# Designing a minibinder against a bacterial response regulatory domain-containing protein

Target sequence: MSVVLIVEDNDKNMKLARDVLQAKGYSTLEAVTGEDGVRIAKEQCPDLVLMDIQLPGISGIDALKALRSDAQTAKIPVAALTASVTPTDRSQIAAAGFDAFLSKPINLKEFLETVKRLTEGERA

Starting binder: NNSSPSTRRKVRKYREAFGDLYDIFRARLEEEHGGPLSEEEVIRRFEDDYGIRVEQIYRLEEQQ

Co-folded model of the target and the binder:
């Protein structure tokens, strides 16, 4: 059973991601800040991280950098979630090294296809 | 089903966007209720629980 860590500060967005993934047989972990997301990823070593870009505290981009700098978490796939895609954000997301990019509100088909791809060992 | 045309269109859009989640949500909600609920009530609860509006679905379709 694949374990997905959801890093999201909005409780309704969290509930949606949780309910979708659990309905499809995934186990989920939850964090509401980038800092907690990094900590839980190091402690639990999930199979995938869904990382909201805009978080309280450190950003999702900074959280990704933290995950990549630690050997325990450097290889965990990380998909970015974002509601806002300014030209600056898009350039930063492309340069940061996320394994996938998903917009909010989620498109469920694209979301589940991406999660399946990243948890089953395929990397785009 | 006696749902209005606008309600049936919303259900179709939500099933297209969220697949099985809508039907799973309906089943859970009706179990908690103790019986069937109208499509209008299920949609209202779905939108409220997840913070979703049909306008957001149209925006996603435009991005595709």
């Amino acid at each position: 059973m694949s374990v997905v860590l959801i890093v999201e500060d909005n409780d309704k967005n969290m509930k949606l991601a949780r309910d979708v993934l659990q309905a499809k047989g995934y186990s989920t972990l939850e964090a509401v800040t980038g800092e907690d997301g990094v900590r839980i990823a190091k402690e639990q070593c999930p199979d995938l991280v869904l990382m909201d870009i805009q978080l309280p505290g450190i950003s999702g981009i900074d959280a990704l950098k933290a995950l990549r700098s630690d050997a325990q978490t450097a290889k965990i796939p990380v998909a970015a979630l974002t509601a806002s895609v300014t030209p600056t954000d898009r350039s930063q997301i492309a340069a940061a090294g996320f394994d996938a990019f998903l917009s909010k509100p989620i498109n469920l088909k694209e979301f589940l296809e991406t999660v399946k791809r990243l948890t089953e060992g395929e990397r785009a | 089903n006696n749902s209005s045309p606008s309600t049936r269109r919303k259900v179709r859009k939500y099933r297209e966007a969220f697949g099985d989640l809508y039907d799973i949500f309906r089943a859970r909600l009706e179990e908690e209720h103790g019986g069937p609920l109208s499509e209008e009530e299920v949609i209202r609860r779905f939108e409220d629980d997840y913070g979703i509006r049909v306008e957001q679905i149209y925006r996603l379709e435009e991005q595709q």

The structures and effects described here are all computer predictions, with no experimental confirmation.

## D49→E/Q63→M

In the starting binder, our first template, D49 packs against target K15 and Q63 grazes target S103. True or false: D49→E/Q63→M would cost the binder some predicted binding.

True, binding is lost. The variant cannot be confidently placed on the target, and neither substitution can be blamed alone.

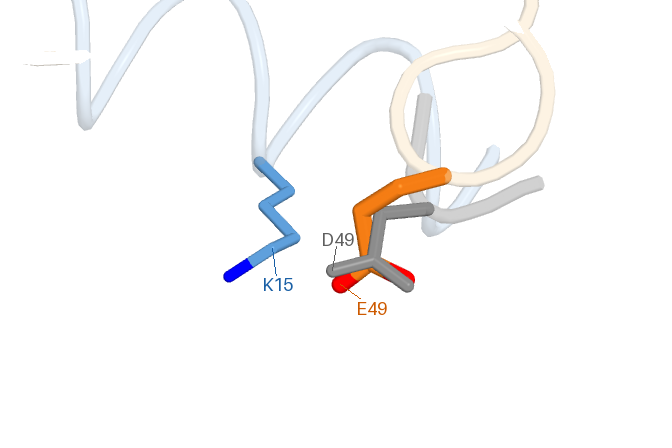
D49→E beside target K15, with the old side chain gray, the new one orange and the target blue. Dashes in these pictures mark polar contacts in a single prediction; the discussion ignores those that don't recur across predictions.

## L21→Y

Binder L21, in helix 2, rests on target D19. Does L21→Y reduce predicted binding?

No, it greatly increases it. Tyrosine reaches target V20 and A23 as well as D19, so its broad ring probably covers nonpolar surface that leucine leaves open. This variant becomes the template.

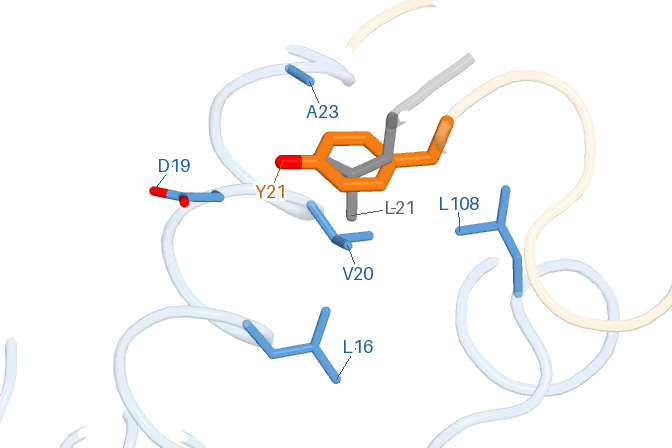
L21→Y with target L16, D19, V20, A23 and L108.

## R28→M/D49→Q

Binder R28 brushes target D19, while D49 lies against target K15. Relative to the template, is R28→M/D49→Q predicted to bind more tightly or more loosely?

Much more loosely, with no reliable pose. Each substitution removes a charge near an opposite one on the target, which may weaken attraction.

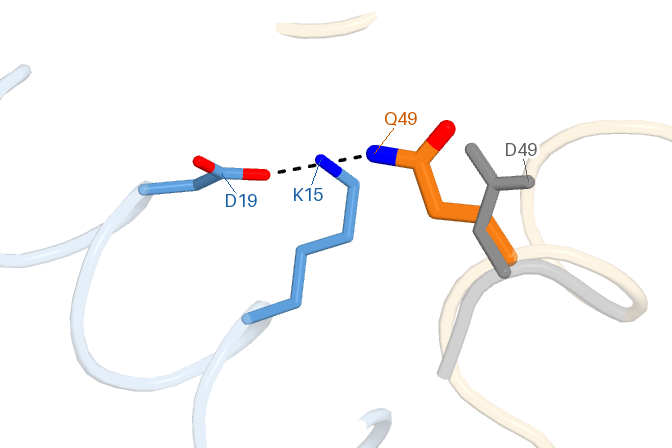
D49→Q with target K15 and D19.

## D20→V/D49→W

Binder D20 forms a salt bridge with target K24, and D49 contacts target K15. True or false: D20→V/D49→W would weaken predicted binding.

True, and severely. No dependable pose emerges. Trading two acids near target lysines for hydrophobic residues plausibly spoils the charge match.

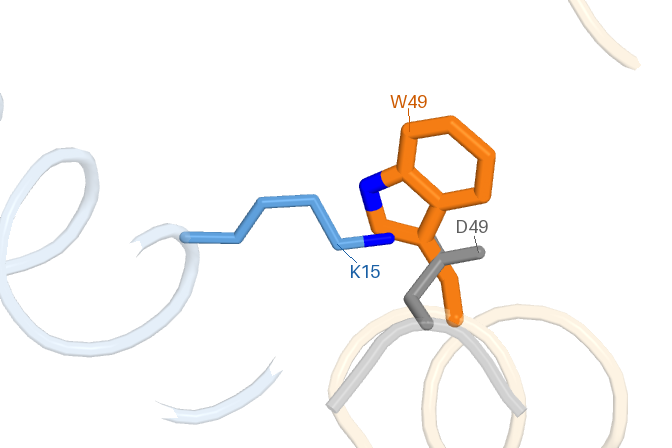
D49→W beside target K15.

## Y50→S/Q63→A

Binder Y50, in helix 3, packs against target K15, L16 and D19 and hydrogen-bonds to D19. Q63 has no lasting contact in this template. Does Y50→S/Q63→A reduce predicted binding?

Yes, sharply, and the binder's placement becomes uncertain. Serine is too short to replace the ring's packing, making it the likelier cause, though it is not tested alone.

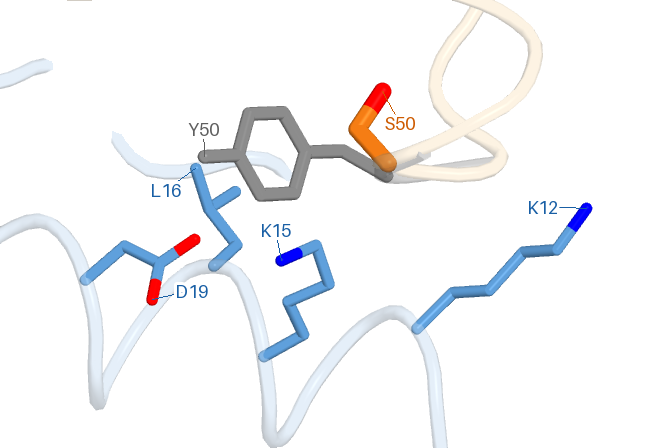
Y50→S, laid onto the earlier pose, with target K12, K15, L16 and D19.

## F18→L

Binder F18, in helix 1, sits against target L16 and I106. Is F18→L a tighter or a looser binder than the template in the prediction?

Looser. Leucine contacts target L108 instead, suggesting that this hydrophobic patch is better filled by the larger aromatic ring.

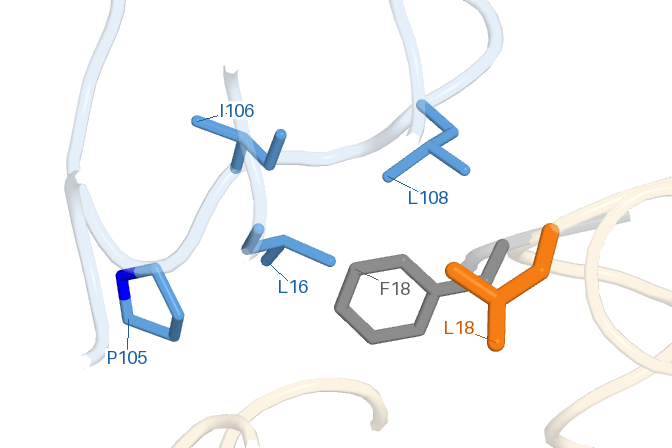
F18→L with target L16, P105, I106 and L108.

## A17→N/L60→K

Binder A17 makes a backbone-to-backbone hydrogen bond with target L108. L60, in helix 4, has no persistent contact here. True or false: A17→N/L60→K would cost some predicted binding.

False; it gains binding. N17 keeps the backbone bond, packs against target N107, and hydrogen-bonds to N107 and the I106 backbone. K60 lies against target S103, hydrogen-bonding to it and to the backbones of S103 and P105. Both side chains seem to satisfy exposed polar groups, and the pair enters the template.

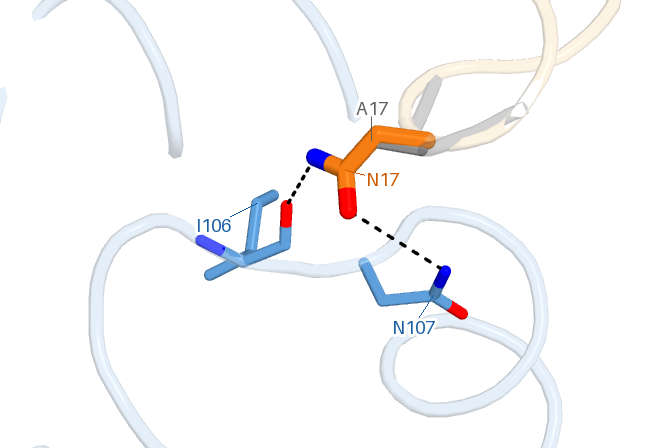
A17→N with target I106 and N107.

## R28→L/Q63→S

Binder R28 lightly touches target D19, and Q63 now packs against target V85. Does R28→L/Q63→S reduce predicted binding?

Yes, greatly, leaving no trustworthy pose. The lost positive charge near D19, the shorter reach toward V85, or both could be responsible.

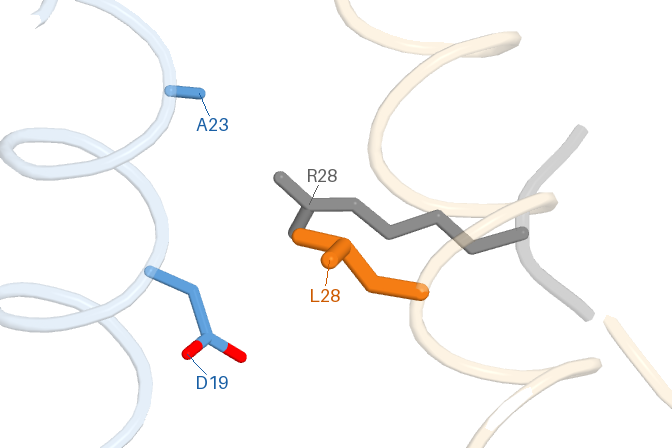
R28→L with target D19 and A23.

## N17→H/D49→M

Binder N17 hydrogen-bonds along target I106, N107 and L108, while D49 rests on target K15. Is N17→H/D49→M predicted to be tighter or looser than the template?

Looser. H17 keeps the hydrogen bonds and adds packing against I106, and M49 still touches K15. The contacts do not explain the decline, though losing the negative charge near K15 might.

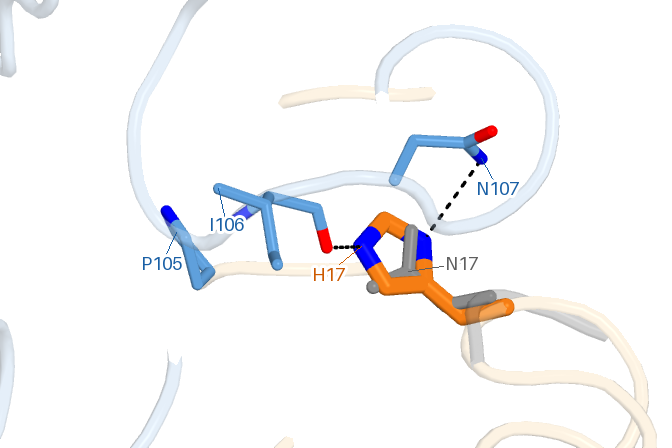
N17→H with target P105, I106 and N107.

## K60→V

Binder K60 hydrogen-bonds to target S103 and the P105 backbone. True or false: K60→V would give up some predicted binding.

True. Valine makes no stable contact, and binder F18 loses its packing against target I106. Lysine's length and amino group appear to matter.

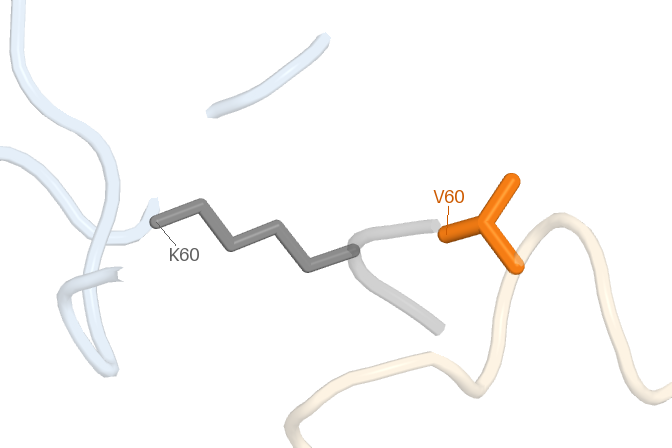
K60→V, with the old binder laid onto the new pose and no target residue close enough to draw.

## R44→A

Binder R44, in helix 3, has no regular contact with the target. Does R44→A reduce predicted binding?

No, it increases it. Alanine makes no contact either, but binder K60 gains a salt bridge with target E110. The effect is presumably indirect, perhaps through helix packing or overall charge. A44 joins the template.

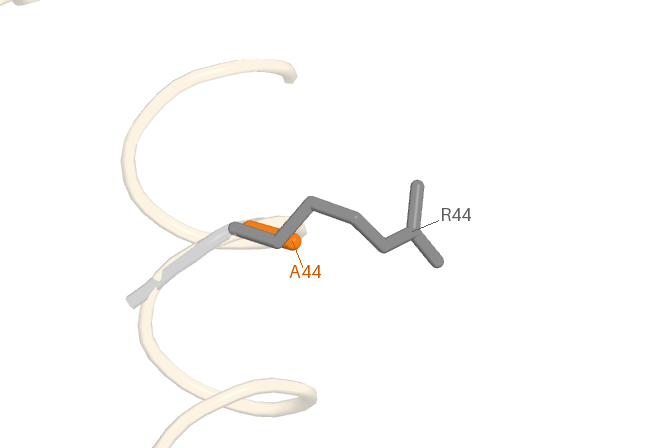
R44→A, with no target residue close enough to draw.

## F25→Y/E61→L

Neither binder F25, in helix 2, nor E61, in helix 4, steadily touches the target. Compared with the template, is F25→Y/E61→L expected to bind more tightly or more loosely?

More loosely. The new residues also lack stable contacts, but binder K60 stops packing against target S103, hinting at a shift in helix 4.

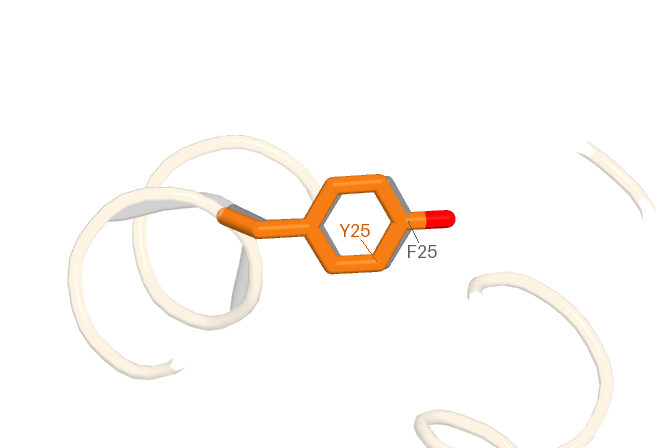
F25→Y, with no target residue close enough to draw.

## I57→V

Binder I57, in helix 4, only skims target P105. True or false: I57→V would cost some predicted binding.

True, and the loss is large. Valine still skims P105, but binder K60 loses its packing and hydrogen bonds with target S103. Isoleucine's extra methyl group may help hold the helix in position.

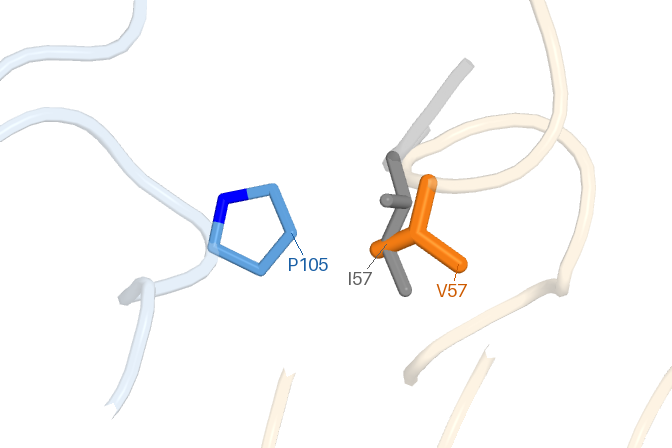
I57→V beside target P105.

## E16→R/I52→V

Binder E16, in helix 1, grazes target N107, and I52, in a loop, grazes target L16. Does E16→R/I52→V reduce predicted binding?

Yes, by a wide margin. R16 still grazes N107, V52 brushes target P105 instead, and binder K60 no longer packs against target S103. These small changes hardly account for so large a drop.

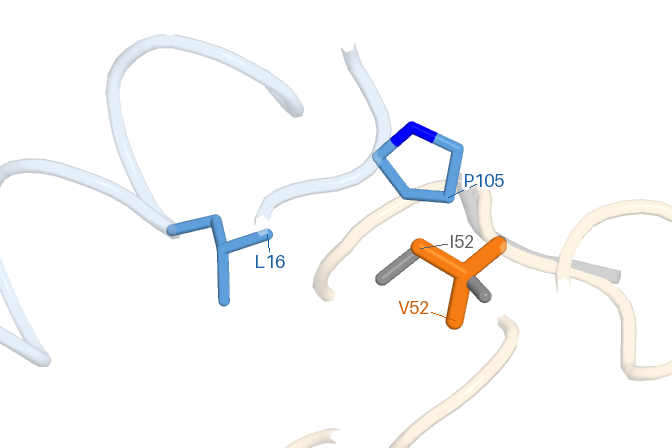
I52→V with target L16 and P105.

## E16→R

Here binder E16, at the edge of target N107, changes alone. Is E16→R predicted to be tighter or looser than the template?

Far looser, so this substitution could explain the previous result without I52→V. Arginine brushes target N107 and K109, while binder K60 loses its packing against target S103 and its salt bridge with target E110. Repulsion from K109 is a plausible cause.

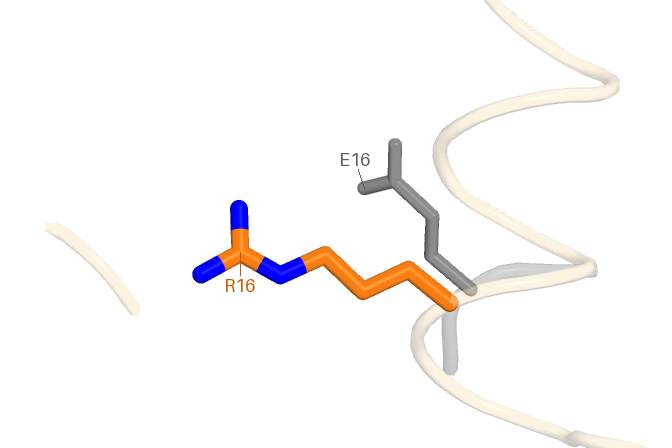
E16→R, with no target residue close enough to draw.

## D20→G/Q56→L

Binder D20 pairs with target K24, and Q56 packs against target P105. True or false: D20→G/Q56→L would weaken predicted binding.

True, greatly. Neither replacement holds a contact, binder Y21 leaves target L108, and binder K60 loses its hydrogen bonds to target S103. Glycine removes the salt bridge and may loosen helix 2, but leucine's share is unknown.

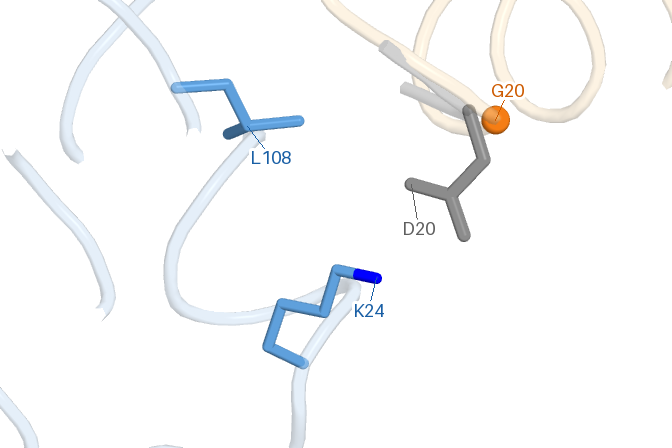
D20→G with target K24 and L108.

## S6→E/I57→V

Binder S6, in helix 1, has no consistent target contact, and I57 just reaches target P105. Does S6→E/I57→V reduce predicted binding?

Yes, steeply. E6 gains no contact and V57 still grazes P105, while binder K60 loses its bonds to target S103 and E110. I57→V also fares badly alone, so it probably accounts for much of this.

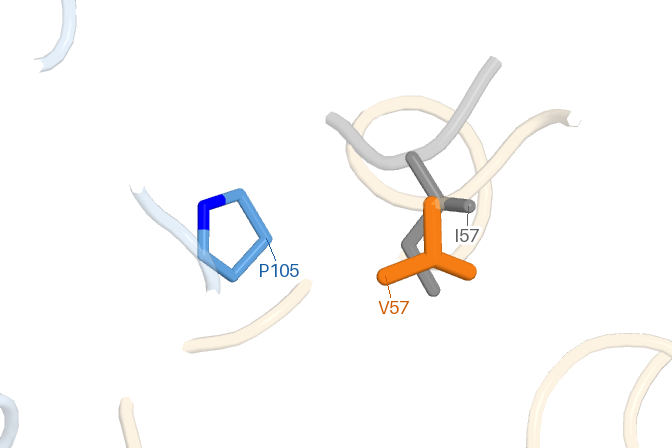
I57→V next to target P105.

## N17→V/K60→L

Binder N17 hydrogen-bonds to the backbones of target I106 and L108, and K60 engages target S103, P105 and E110. Relative to the template, is N17→V/K60→L a tighter or a looser predicted binder?

Much looser. V17 keeps only the backbone bond to L108, and L60 merely packs against P105. Nonpolar side chains cannot supply the lost hydrogen bonds or salt bridge, which likely explains the fall.

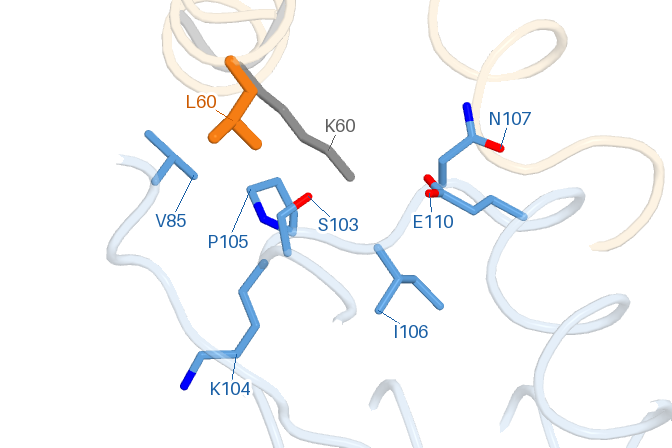
N17→V/K60→L, showing K60→L with target V85, S103 to N107, and E110.

## What this target wants from a binder

The best design carries A17→N/L21→Y/R44→A/L60→K. It has a confidently modelled interface and is predicted to bind far better than the starting binder.

Its sequence: NNSSPSTRRKVRKYRENFGDYYDIFRARLEEEHGGPLSEEEVIARFEDDYGIRVEQIYRKEEQQ

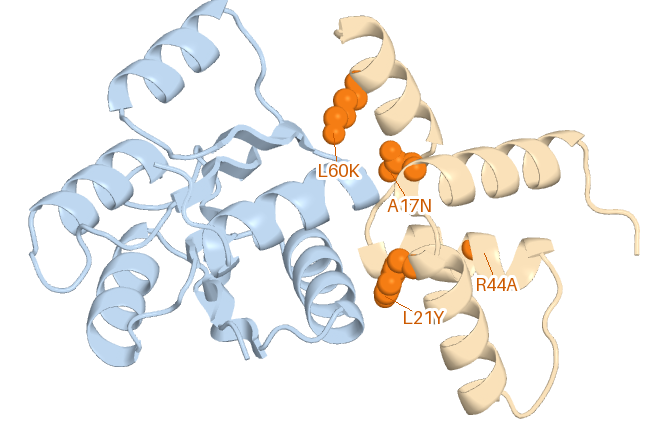
The final complex, with the target pale blue, the binder pale orange and the side chains that differ from the start as orange spheres.

The predictions favor aromatic rings against the target helix running from K15 to A23. Binder F18 covers target L16, Y21 spans target D19, V20, A23 and L108, and Y50 packs against target K15, L16 and D19 while hydrogen-bonding to D19. Leucine does worse at both 18 and 21.

Along target S103 to E110, they favor polar side chains that can reach the backbone: asparagine at binder position 17 and a long, positive lysine at 60. Binder Q56 and Q63 add packing against target P105 and V85.

Acidic residues appear to suit the target's lysines, with binder D20 facing K24, D48 facing K12 and D49 facing K15. The evidence is less direct here, since D48 is never varied and the others change only alongside a second substitution.

The predictions argue against arginine at binder position 16, nonpolar residues at 60 and shortening I57 to valine. Every variant that replaces R28 also loses ground, though none isolates it. Positions with little or no contact still deserve care: alanine is favored at 44, and several substitutions at such sites alter how binder K60 meets the target.